Designing a minibinder against a NifU family Fe-S cluster assembly protein

The target is a NifU family iron-sulfur cluster assembly protein of the SUF system, from the DPANN group of archaea. The sequence shown may be one domain of the protein.

Target sequence: MNIYTEIILDLYKNPKNKGVLENPTHESGRNNPLCGDEIKIQLIIEENKIKDVKFLGQGCAISQASASLLTDKIKNMNVEEVKSLNKENVLDLLHIPISPGRLKCALLSLDTLKEALK

The starting binder has 67 residues: NRLERAPREILSLKAEILRNRRDPKRIKELADRVIEIIKENAEGHEPMFLEMFFTLDDMLRFIARNQ

This is the structural model for those sequences.
């Protein structure tokens, strides 16, 4: 089995960075009205870097895996680098084919992150 | 062959999940078994088995909402 399939299945059982962040400096929440998924992202930004990040919410396995991978990727990144992330960058983190019907689930985490950084 | 047996076993386990929709412990056991079968058989056919996983996840979330 390729490693990316195994990572998705493991994140379903054991998400990364899921939880509550005390005293966040930035936060945002978004939902996907098509499937009812909801993701909230909380950040601590200090010295123009992502010092800590957590996400909360309920959703399909793809949205949760995307949130885990994205939040793990952005730790210790400069805010400007995070703001430059695009949909292809997030889809590359998943490394699996995403059908058109599941794209909104896969990208909900990025949209939520970008909102939190406004 | 695993490309016939594994999908059939997964379908059977999904049917059993529906029959046990009011037993969260049993649902978890059955879902874990589906995930094990996918891990054991997905090599070379990951898109097919991942779709079976995503539809399992859809079904589990549907059951949870309708408790």
């Amino acid at each position: 089995m390729n490693i990316y399939t195994e990572i998705i299945l493991d994140l379903y059982k054991n998400p990364k960075n899921k939880g509550v962040l005390e005293n966040p400096t930035h936060e945002s929440g978004r939902n996907n009205p098509l499937c009812g998924d909801e993701i909230k992202i909380q950040l601590i930004i200090e010295e123009n870097k992502i010092k800590d990040v957590k996400f909360l919410g309920q959703g399909c396995a793809i949205s949760q895996a995307s949130a885990s991978l994205l939040t793990d990727k952005i730790k210790n990144m400069n805010v400007e680098e995070v703001k430059s992330l695009n949909k292809e960058n997030v889809l590359d983190l998943l490394h699996i084919p995403i059908s058109p019907g599941r794209l909104k689930c896969a990208l909900l985490s990025l949209d939520t992150l970008k909102e939190a950084l406004k | 062959n695993r490309l016939e047996r594994a999908p059939r076993e997964i379908l059977s386990l999904k049917a059993e999940i529906l029959r046990n929709r009011r037993d969260p412990k049993r649902i978890k056991e059955l879902a874990d078994r589906v995930i094990e079968i996918i891990k054991e058989n997905a090599e070379g056919h990951e898109p097919m088995f991942l779709e079976m996983f995503f539809t399992l996840d859809d079904m589990l979330r549907f059951i949870a909402r309708n408790q």

The site on the target takes in its N-terminal residues and first helix, from M1 to K13, the neighboring stretches around C35 to D37 and G59 to I62, and a patch including I96 and R102. The binder meets it with its second and third helices and the loop between them. No binder here has been made or tested; all structures and binding effects are computed predictions.

Each variant is built on the running best and compared with it. Changes are always to the binder, and target residues are identified as such.

Variant 1. Is the L56->M variant a tighter or a looser binder than the starting design? Prediction: tighter. Position 56 lies in helix 3, and neither leucine nor methionine makes steady contact with the target, so the contacts do not explain the gain. The more flexible methionine may settle better within the binder itself. M56 is carried forward.

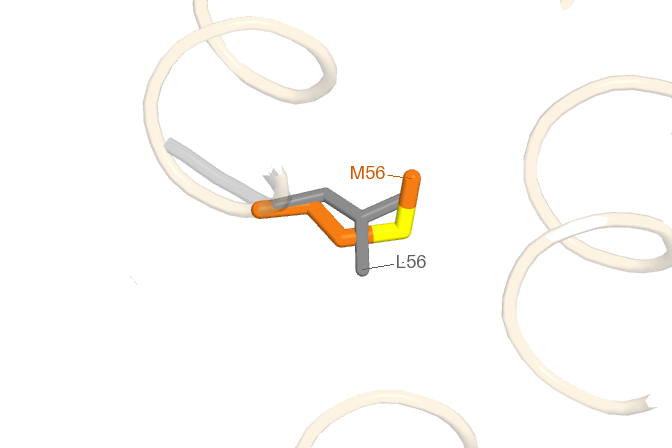
L56->M, with no target residue near enough to draw; throughout the close-ups, old side chains are gray, new ones orange and target residues blue. Only one of the repeated predictions is pictured each time, with dashes for its possible hydrogen bonds; only those that persist from model to model count as bonds in the text.

Variant 2. With E29->R and E46->D, would the binder hold the target more firmly? Prediction: no, far less firmly. E29, in helix 2, has no steady target contact, while E46, at the start of helix 3, rests against target M1, N2 and T5 and hydrogen bonds to the N2 backbone. The variant cannot be placed reliably on the target, so we cannot read its contacts or divide the blame. Both changes are dropped.

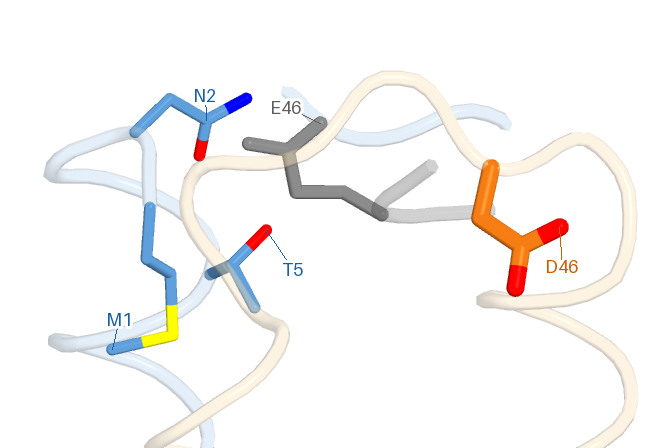
E46->D near target M1, N2 and T5, with the variant overlaid on the earlier design's pose.

Variant 3. How does affinity respond to L11->G and T55->A? Prediction: it holds about steady. Position 11, in helix 1, stays clear of the target, and position 55, in helix 3, only grazes target R102 with either side chain. Binder F54 loses its contact with target I8, apparently at little cost. Neither change is kept.

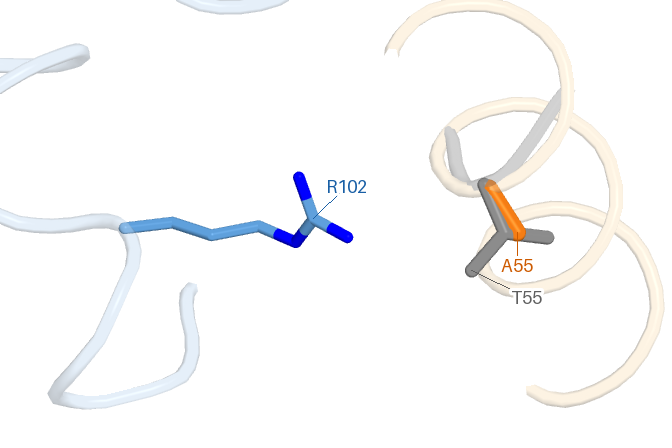
T55->A beside target R102.

Variant 4. What is the binding verdict on L3->V with E43->D? Prediction: indifferent, with no real change. Position 3, in helix 1, makes no steady contact either way. In the loop, D43 lies against target M1 as E43 does and adds a hydrogen bond to its backbone. An extra bond at an exposed chain end may be worth little, since water competes for it. The running best stands.

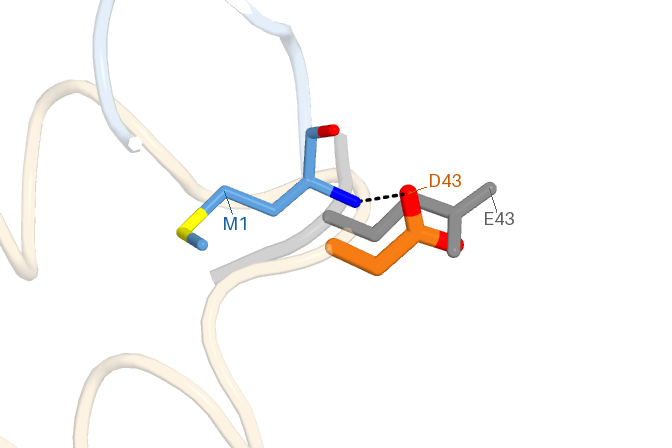
E43->D beside target M1.

Variant 5. Is E46->D on its own affinity-enhancing, affinity-reducing or affinity-neutral? Prediction: affinity-reducing. Aspartate keeps the charge but is one carbon shorter. It still touches target N2, but gives up the backbone hydrogen bond and the contacts with target M1 and T5. Elsewhere, binder I38 gains target L9 and F54 loses target I8. In this setting the shorter side chain seems to fit the target's N-terminus poorly, and E46 stays.

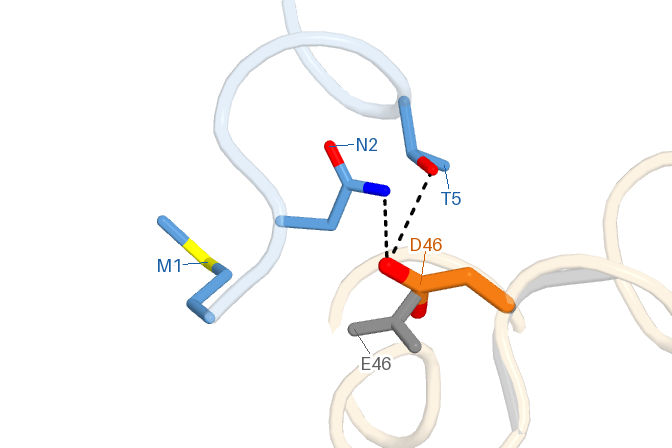
E46->D with target M1, N2 and T5.

Variant 6. Where does K28->E with E46->D belong: stronger binder, weaker binder or no change? Prediction: a much weaker binder. K28, in helix 2, has no steady contact in the running best, and the variant yields no dependable pose. The drop exceeds that for E46->D alone, which suggests that the charge reversal adds to the trouble in this combination, though no contacts show how. Both are discarded.

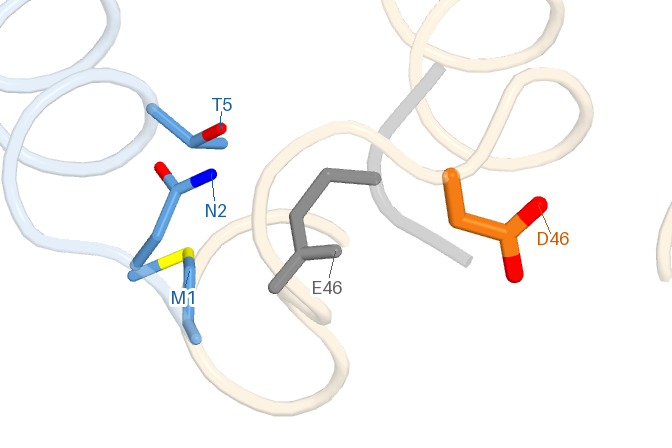
E46->D near target M1, N2 and T5, shown with the variant superimposed on the earlier design's pose.

Variant 7. Relative to the running best, is the E46->Q variant tighter or looser? Prediction: looser. Glutamine has the length of glutamate without the charge, yet it only brushes target N2, losing the backbone hydrogen bond and the packing against target M1 and T5. Binder K39 also loses target M1, and F54 loses target I8. Length alone is evidently not enough. A carboxylate probably suits this spot because the start of a helix offers free backbone NH groups. E46 is retained.

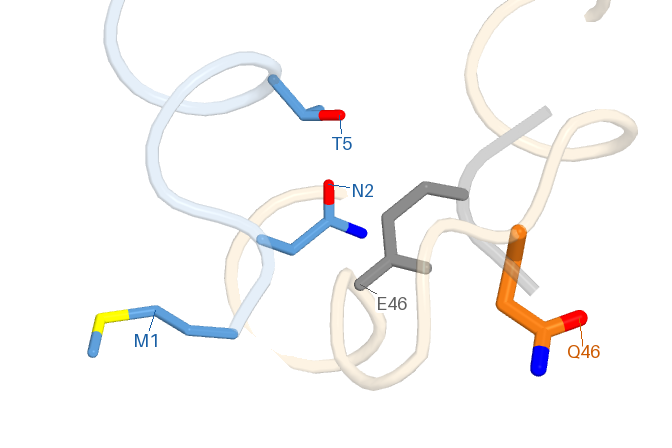
E46->Q with target M1, N2 and T5.

Variant 8. Would P47->D give the binder a firmer hold? Prediction: no, about as firm as before. P47, near the start of helix 3, has no steady target contact, and aspartate makes only glancing contact with target P97. Both residues are at home in the first turn of a helix, which may make the exchange easy. It is not adopted.

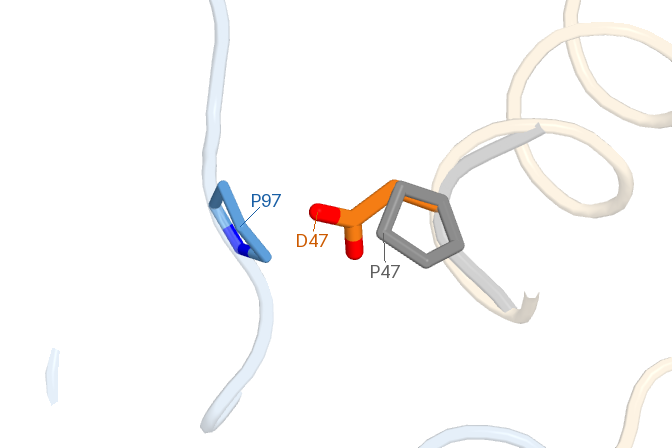
P47->D beside target P97.

Variant 9. What happens to affinity with R61->Y? Prediction: it falls sharply. Binder R61, late in helix 3, forms a salt bridge with target D37 and lies along target G59 and C60. Tyrosine hydrogen bonds to the backbone of target G36 and D37 and packs against target G36, Q58 and G59, but the salt bridge and the C60 contact are gone. A neutral, rigid ring appears to be a poor substitute for a flexible cation beside this aspartate. R61 stays.

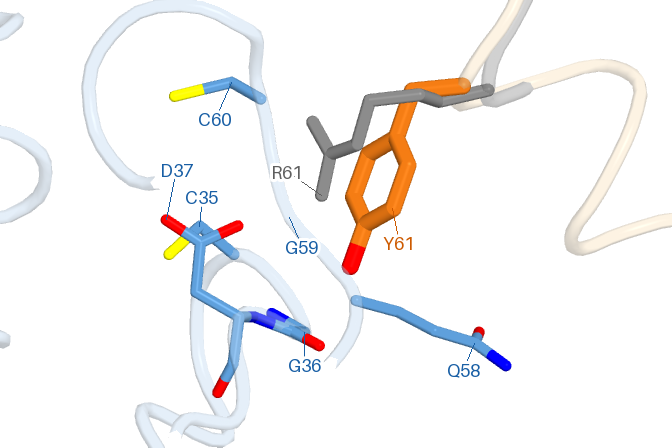
R61->Y among target C35, G36, D37, Q58, G59 and C60.

Variant 10. What is the verdict on K39->W with R61->L? Prediction: unfavorable, with weaker binding. In helix 2, tryptophan keeps lysine's contacts with target M1 and L9 and adds target E6, but forfeits the salt bridge to target D10. L61 still meets target G59 and C60 but cannot pair with target D37, which binder R65 now takes up while also engaging target G36. That substitution may soften the loss of the original charge pairs. We cannot separate the two changes, and neither is kept.

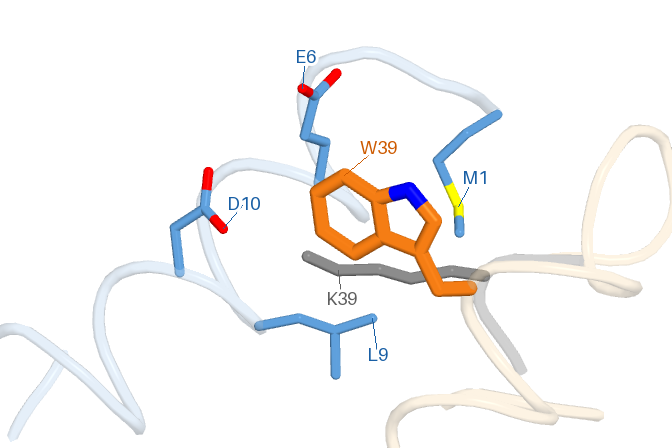
K39->W with target M1, E6, L9 and D10.

Variant 11. Do E46->D and P47->D together enhance affinity, reduce it or leave it alone? Prediction: they enhance it. D46 now keeps the hydrogen bond to the target N2 backbone and adds hydrogen bonds to the side chains of target N2 and T5, while still packing against T5. D47 settles against target P97, and binder E43 lets go of target M1. Singly, E46->D is predicted to hurt and P47->D to do little, so the gain belongs to the pair. Removing the proline plausibly lets the start of helix 3 adjust so that the shorter acid reaches its partners. Both join the running best.

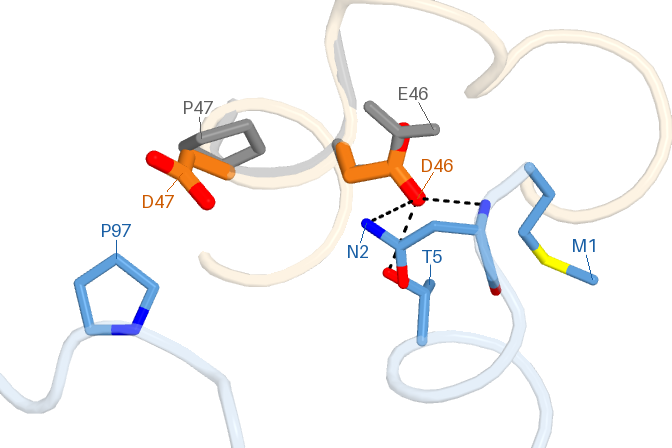
E46->D and P47->D with target M1, N2, T5 and P97.

Variant 12. Do D32->P and R61->H make a stronger binder, a weaker one or no difference? Prediction: a much weaker binder. In the running best, D32 pairs with target K13, and R61 pairs with target D37 while hydrogen bonding to the backbone of target C35 and G59. The variant has no trustworthy pose. Proline removes a charge and probably disrupts helix 2, while histidine is shorter than arginine and mostly neutral. Either could be responsible, and both are dropped.

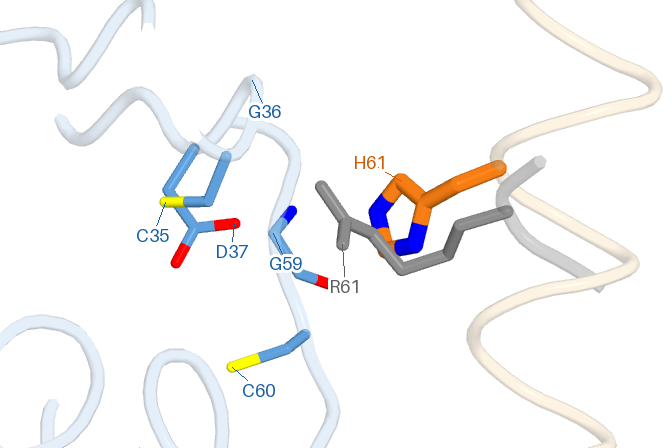
R61->H near target C35, G36, D37, G59 and C60, with the variant laid over the earlier design's pose.

Variant 13. Is the variant with A31->V and T55->E a tighter or a looser binder? Prediction: tighter. A31, in helix 2, makes no steady contact, whereas valine reaches the ring of target Y12. Binder I35 also gains target K13 and I38 gains target L9, although R61 loses its hydrogen bond to target G59. E55, like threonine, only skims target R102. Closer nonpolar packing along helix 2 is a plausible cause, but the acid may help by being near that arginine, and neither change is tried alone. Both are carried forward.

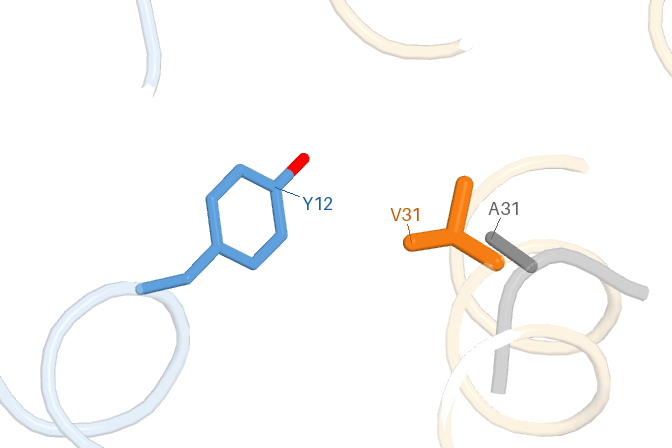
A31->V beside target Y12.

Variant 14. With K28->E, would the binder grip the target more firmly? Prediction: no, about as firmly as before. Glutamate forms a salt bridge with target K13, where lysine has no steady contact. Binder D32 already pairs with K13, so another exposed partner may add little. The change is tolerated here, which suggests that its effect in variant 6 depends on the surrounding sequence. K28 stays.

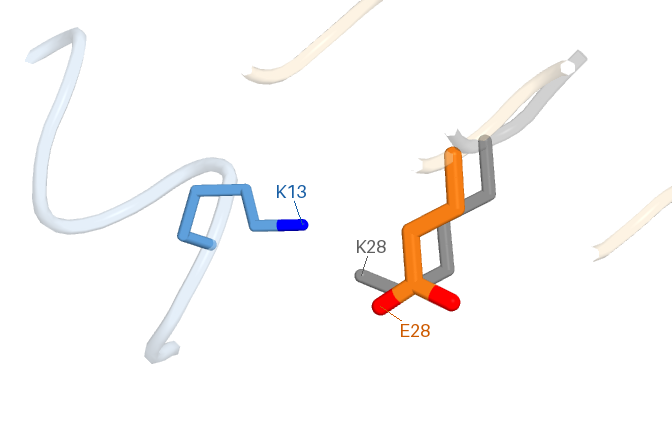
K28->E beside target K13.

Variant 15. How does affinity change with L3->V and L18->W? Prediction: it stays about level. Both positions are in helix 1, and neither has steady target contact before or after. Binder L50 picks up target I8 without evident benefit. As in variants 3 and 4, this helix seems to have little say at the interface. Neither change is kept.

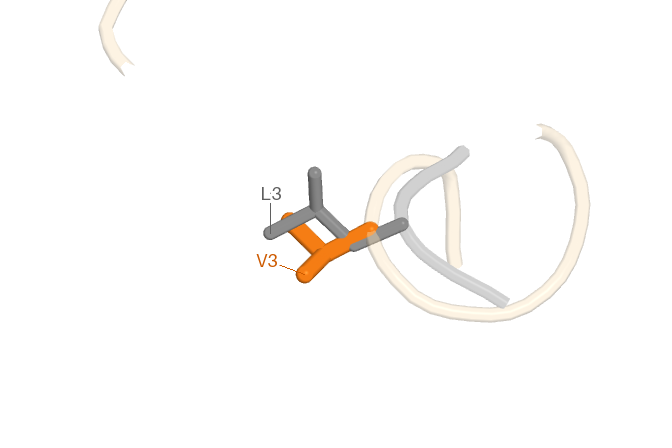
L3->V, with no target residue close enough to be drawn.

Variant 16. What is the binding verdict on D47->I with R61->Y? Prediction: unfavorable, with far weaker binding. Isoleucine touches target P97 just as aspartate does. Y61 hydrogen bonds to the backbone of target C35, G36 and D37 and to the D37 side chain, and packs against target C35, G36 and G59, but again lacks the salt bridge and the C60 contact. Variant 9 makes tyrosine the likelier culprit, though I47 may contribute. The running best is unchanged.

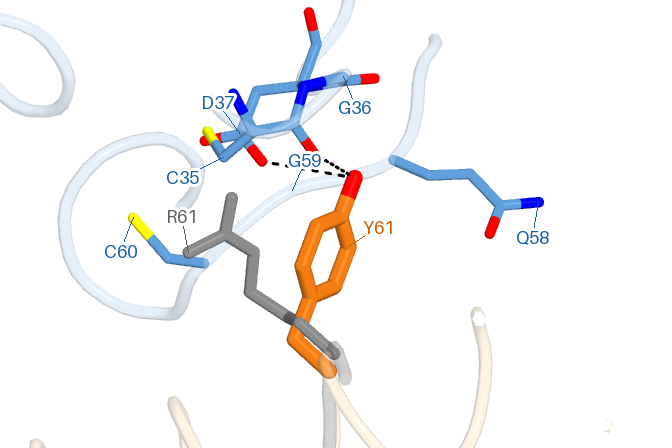
R61->Y with target C35, G36, D37, Q58, G59 and C60.

Variant 17. Is D57->F with R61->K affinity-enhancing, affinity-reducing or affinity-neutral? Prediction: strongly affinity-reducing. D57, in helix 3, sits against target C60 and A61 and hydrogen bonds to the backbone of the latter. Phenylalanine cannot make that bond and may be too bulky. Lysine keeps the charge facing target D37 but lacks arginine's reach and broad hydrogen-bonding head. With no reliable pose for the variant, these remain guesses, and both changes are discarded.

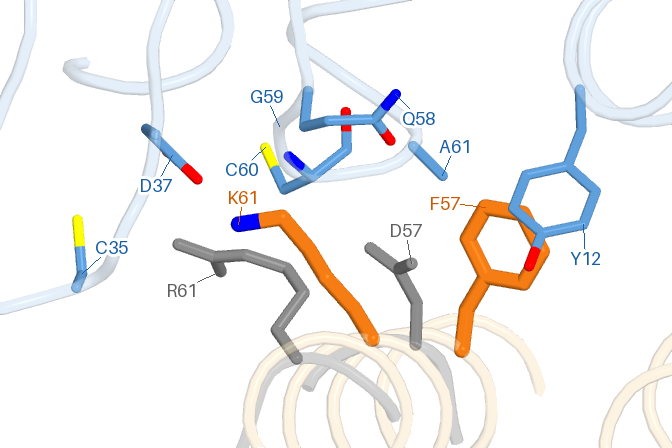
D57->F and R61->K near target Y12, C35, D37, Q58, G59, C60 and A61, with the variant overlaid on the earlier design's pose.

Variant 18. Where does D57->A with D58->L fall: stronger binder, weaker binder or no change? Prediction: a much weaker binder. These changes remove the acid that bonds to the backbone of target A61 and its helix 3 neighbor, which forms a salt bridge with target R102. No convincing pose emerges. The target's polar groups here probably need polar partners, although we cannot tell which aspartate matters more. Both aspartates stay.

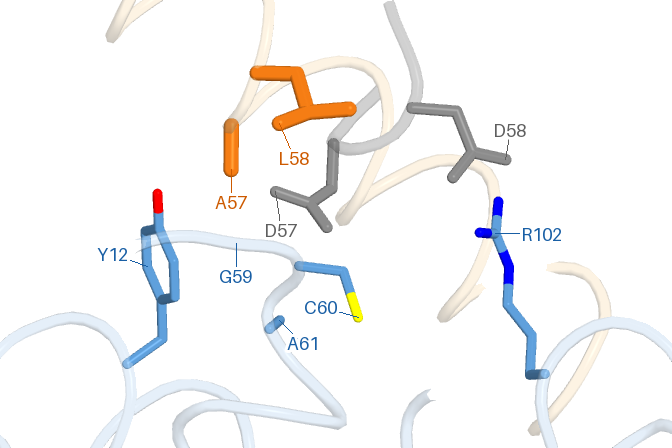
D57->A and D58->L near target Y12, G59, C60, A61 and R102.

Variant 19. Relative to the running best, is the F53->L variant tighter or looser? Prediction: looser. F53, in helix 3, spans target L9, Y12 and A61, and leucine keeps L9 and Y12 but falls short of A61. Around it, binder V31 loses target Y12 and D46 loses target M1, while L50 gains target I8 and D57 packs against and hydrogen bonds to target Y12. These adjustments apparently fail to make up for the larger ring. F53 is retained.

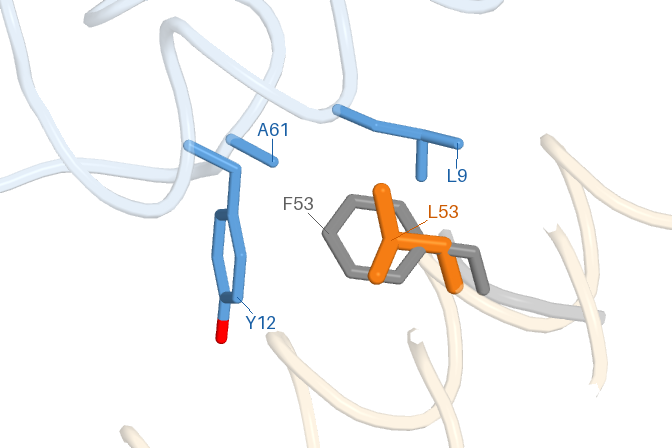
F53->L with target L9, Y12 and A61.

The best design overall is variant 13, which carries A31->V, E46->D, P47->D, T55->E and L56->M. It is predicted to bind far better than the starting design, and its interface is modelled with confidence.

Final sequence: NRLERAPREILSLKAEILRNRRDPKRIKELVDRVIEIIKENAEGHDDMFLEMFFEMDDMLRFIARNQ

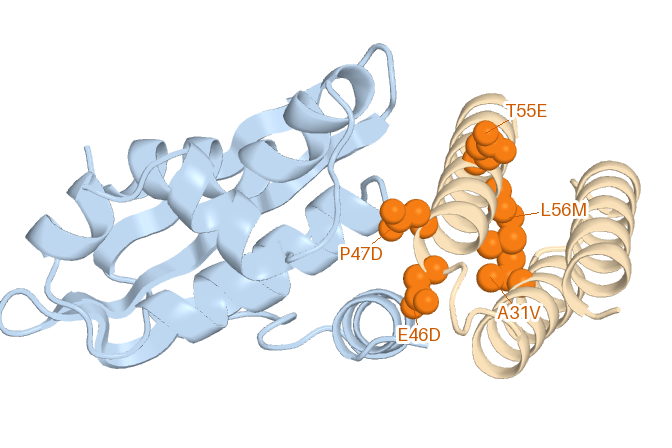
The whole final complex, with the target pale blue, the binder pale orange and the side chains that differ from the start as orange spheres.

What does this target want from a binder? The predictions favor a nonpolar center, with an aromatic ring at binder position 53 spanning target L9, Y12 and A61. Binder L50 and F54, never varied, cover the neighboring surface around target I96, while V31, I35 and I38 line the target's first helix.

Around that center they favor well-placed polar groups: arginine at binder position 61 for target D37, and an acid at 46 for target N2 and T5, best of all D46 together with D47. They also support keeping binder D57 against the backbone of target A61, and the salt bridges from binder D32, K39 and D58 to target K13, D10 and R102, though these are changed only in combinations. The salt bridge from binder E51 to target R102 is untested, and M56 earns its place without any steady contact.

The predictions argue against tyrosine at binder position 61, leucine at 53, and glutamine at 46 or aspartate there beside P47. Proline within helix 2 and nonpolar replacements for the helix 3 aspartates at 57 and 58 also look risky. Changes in helix 1 and extra polar contacts at the rim bring little predicted gain.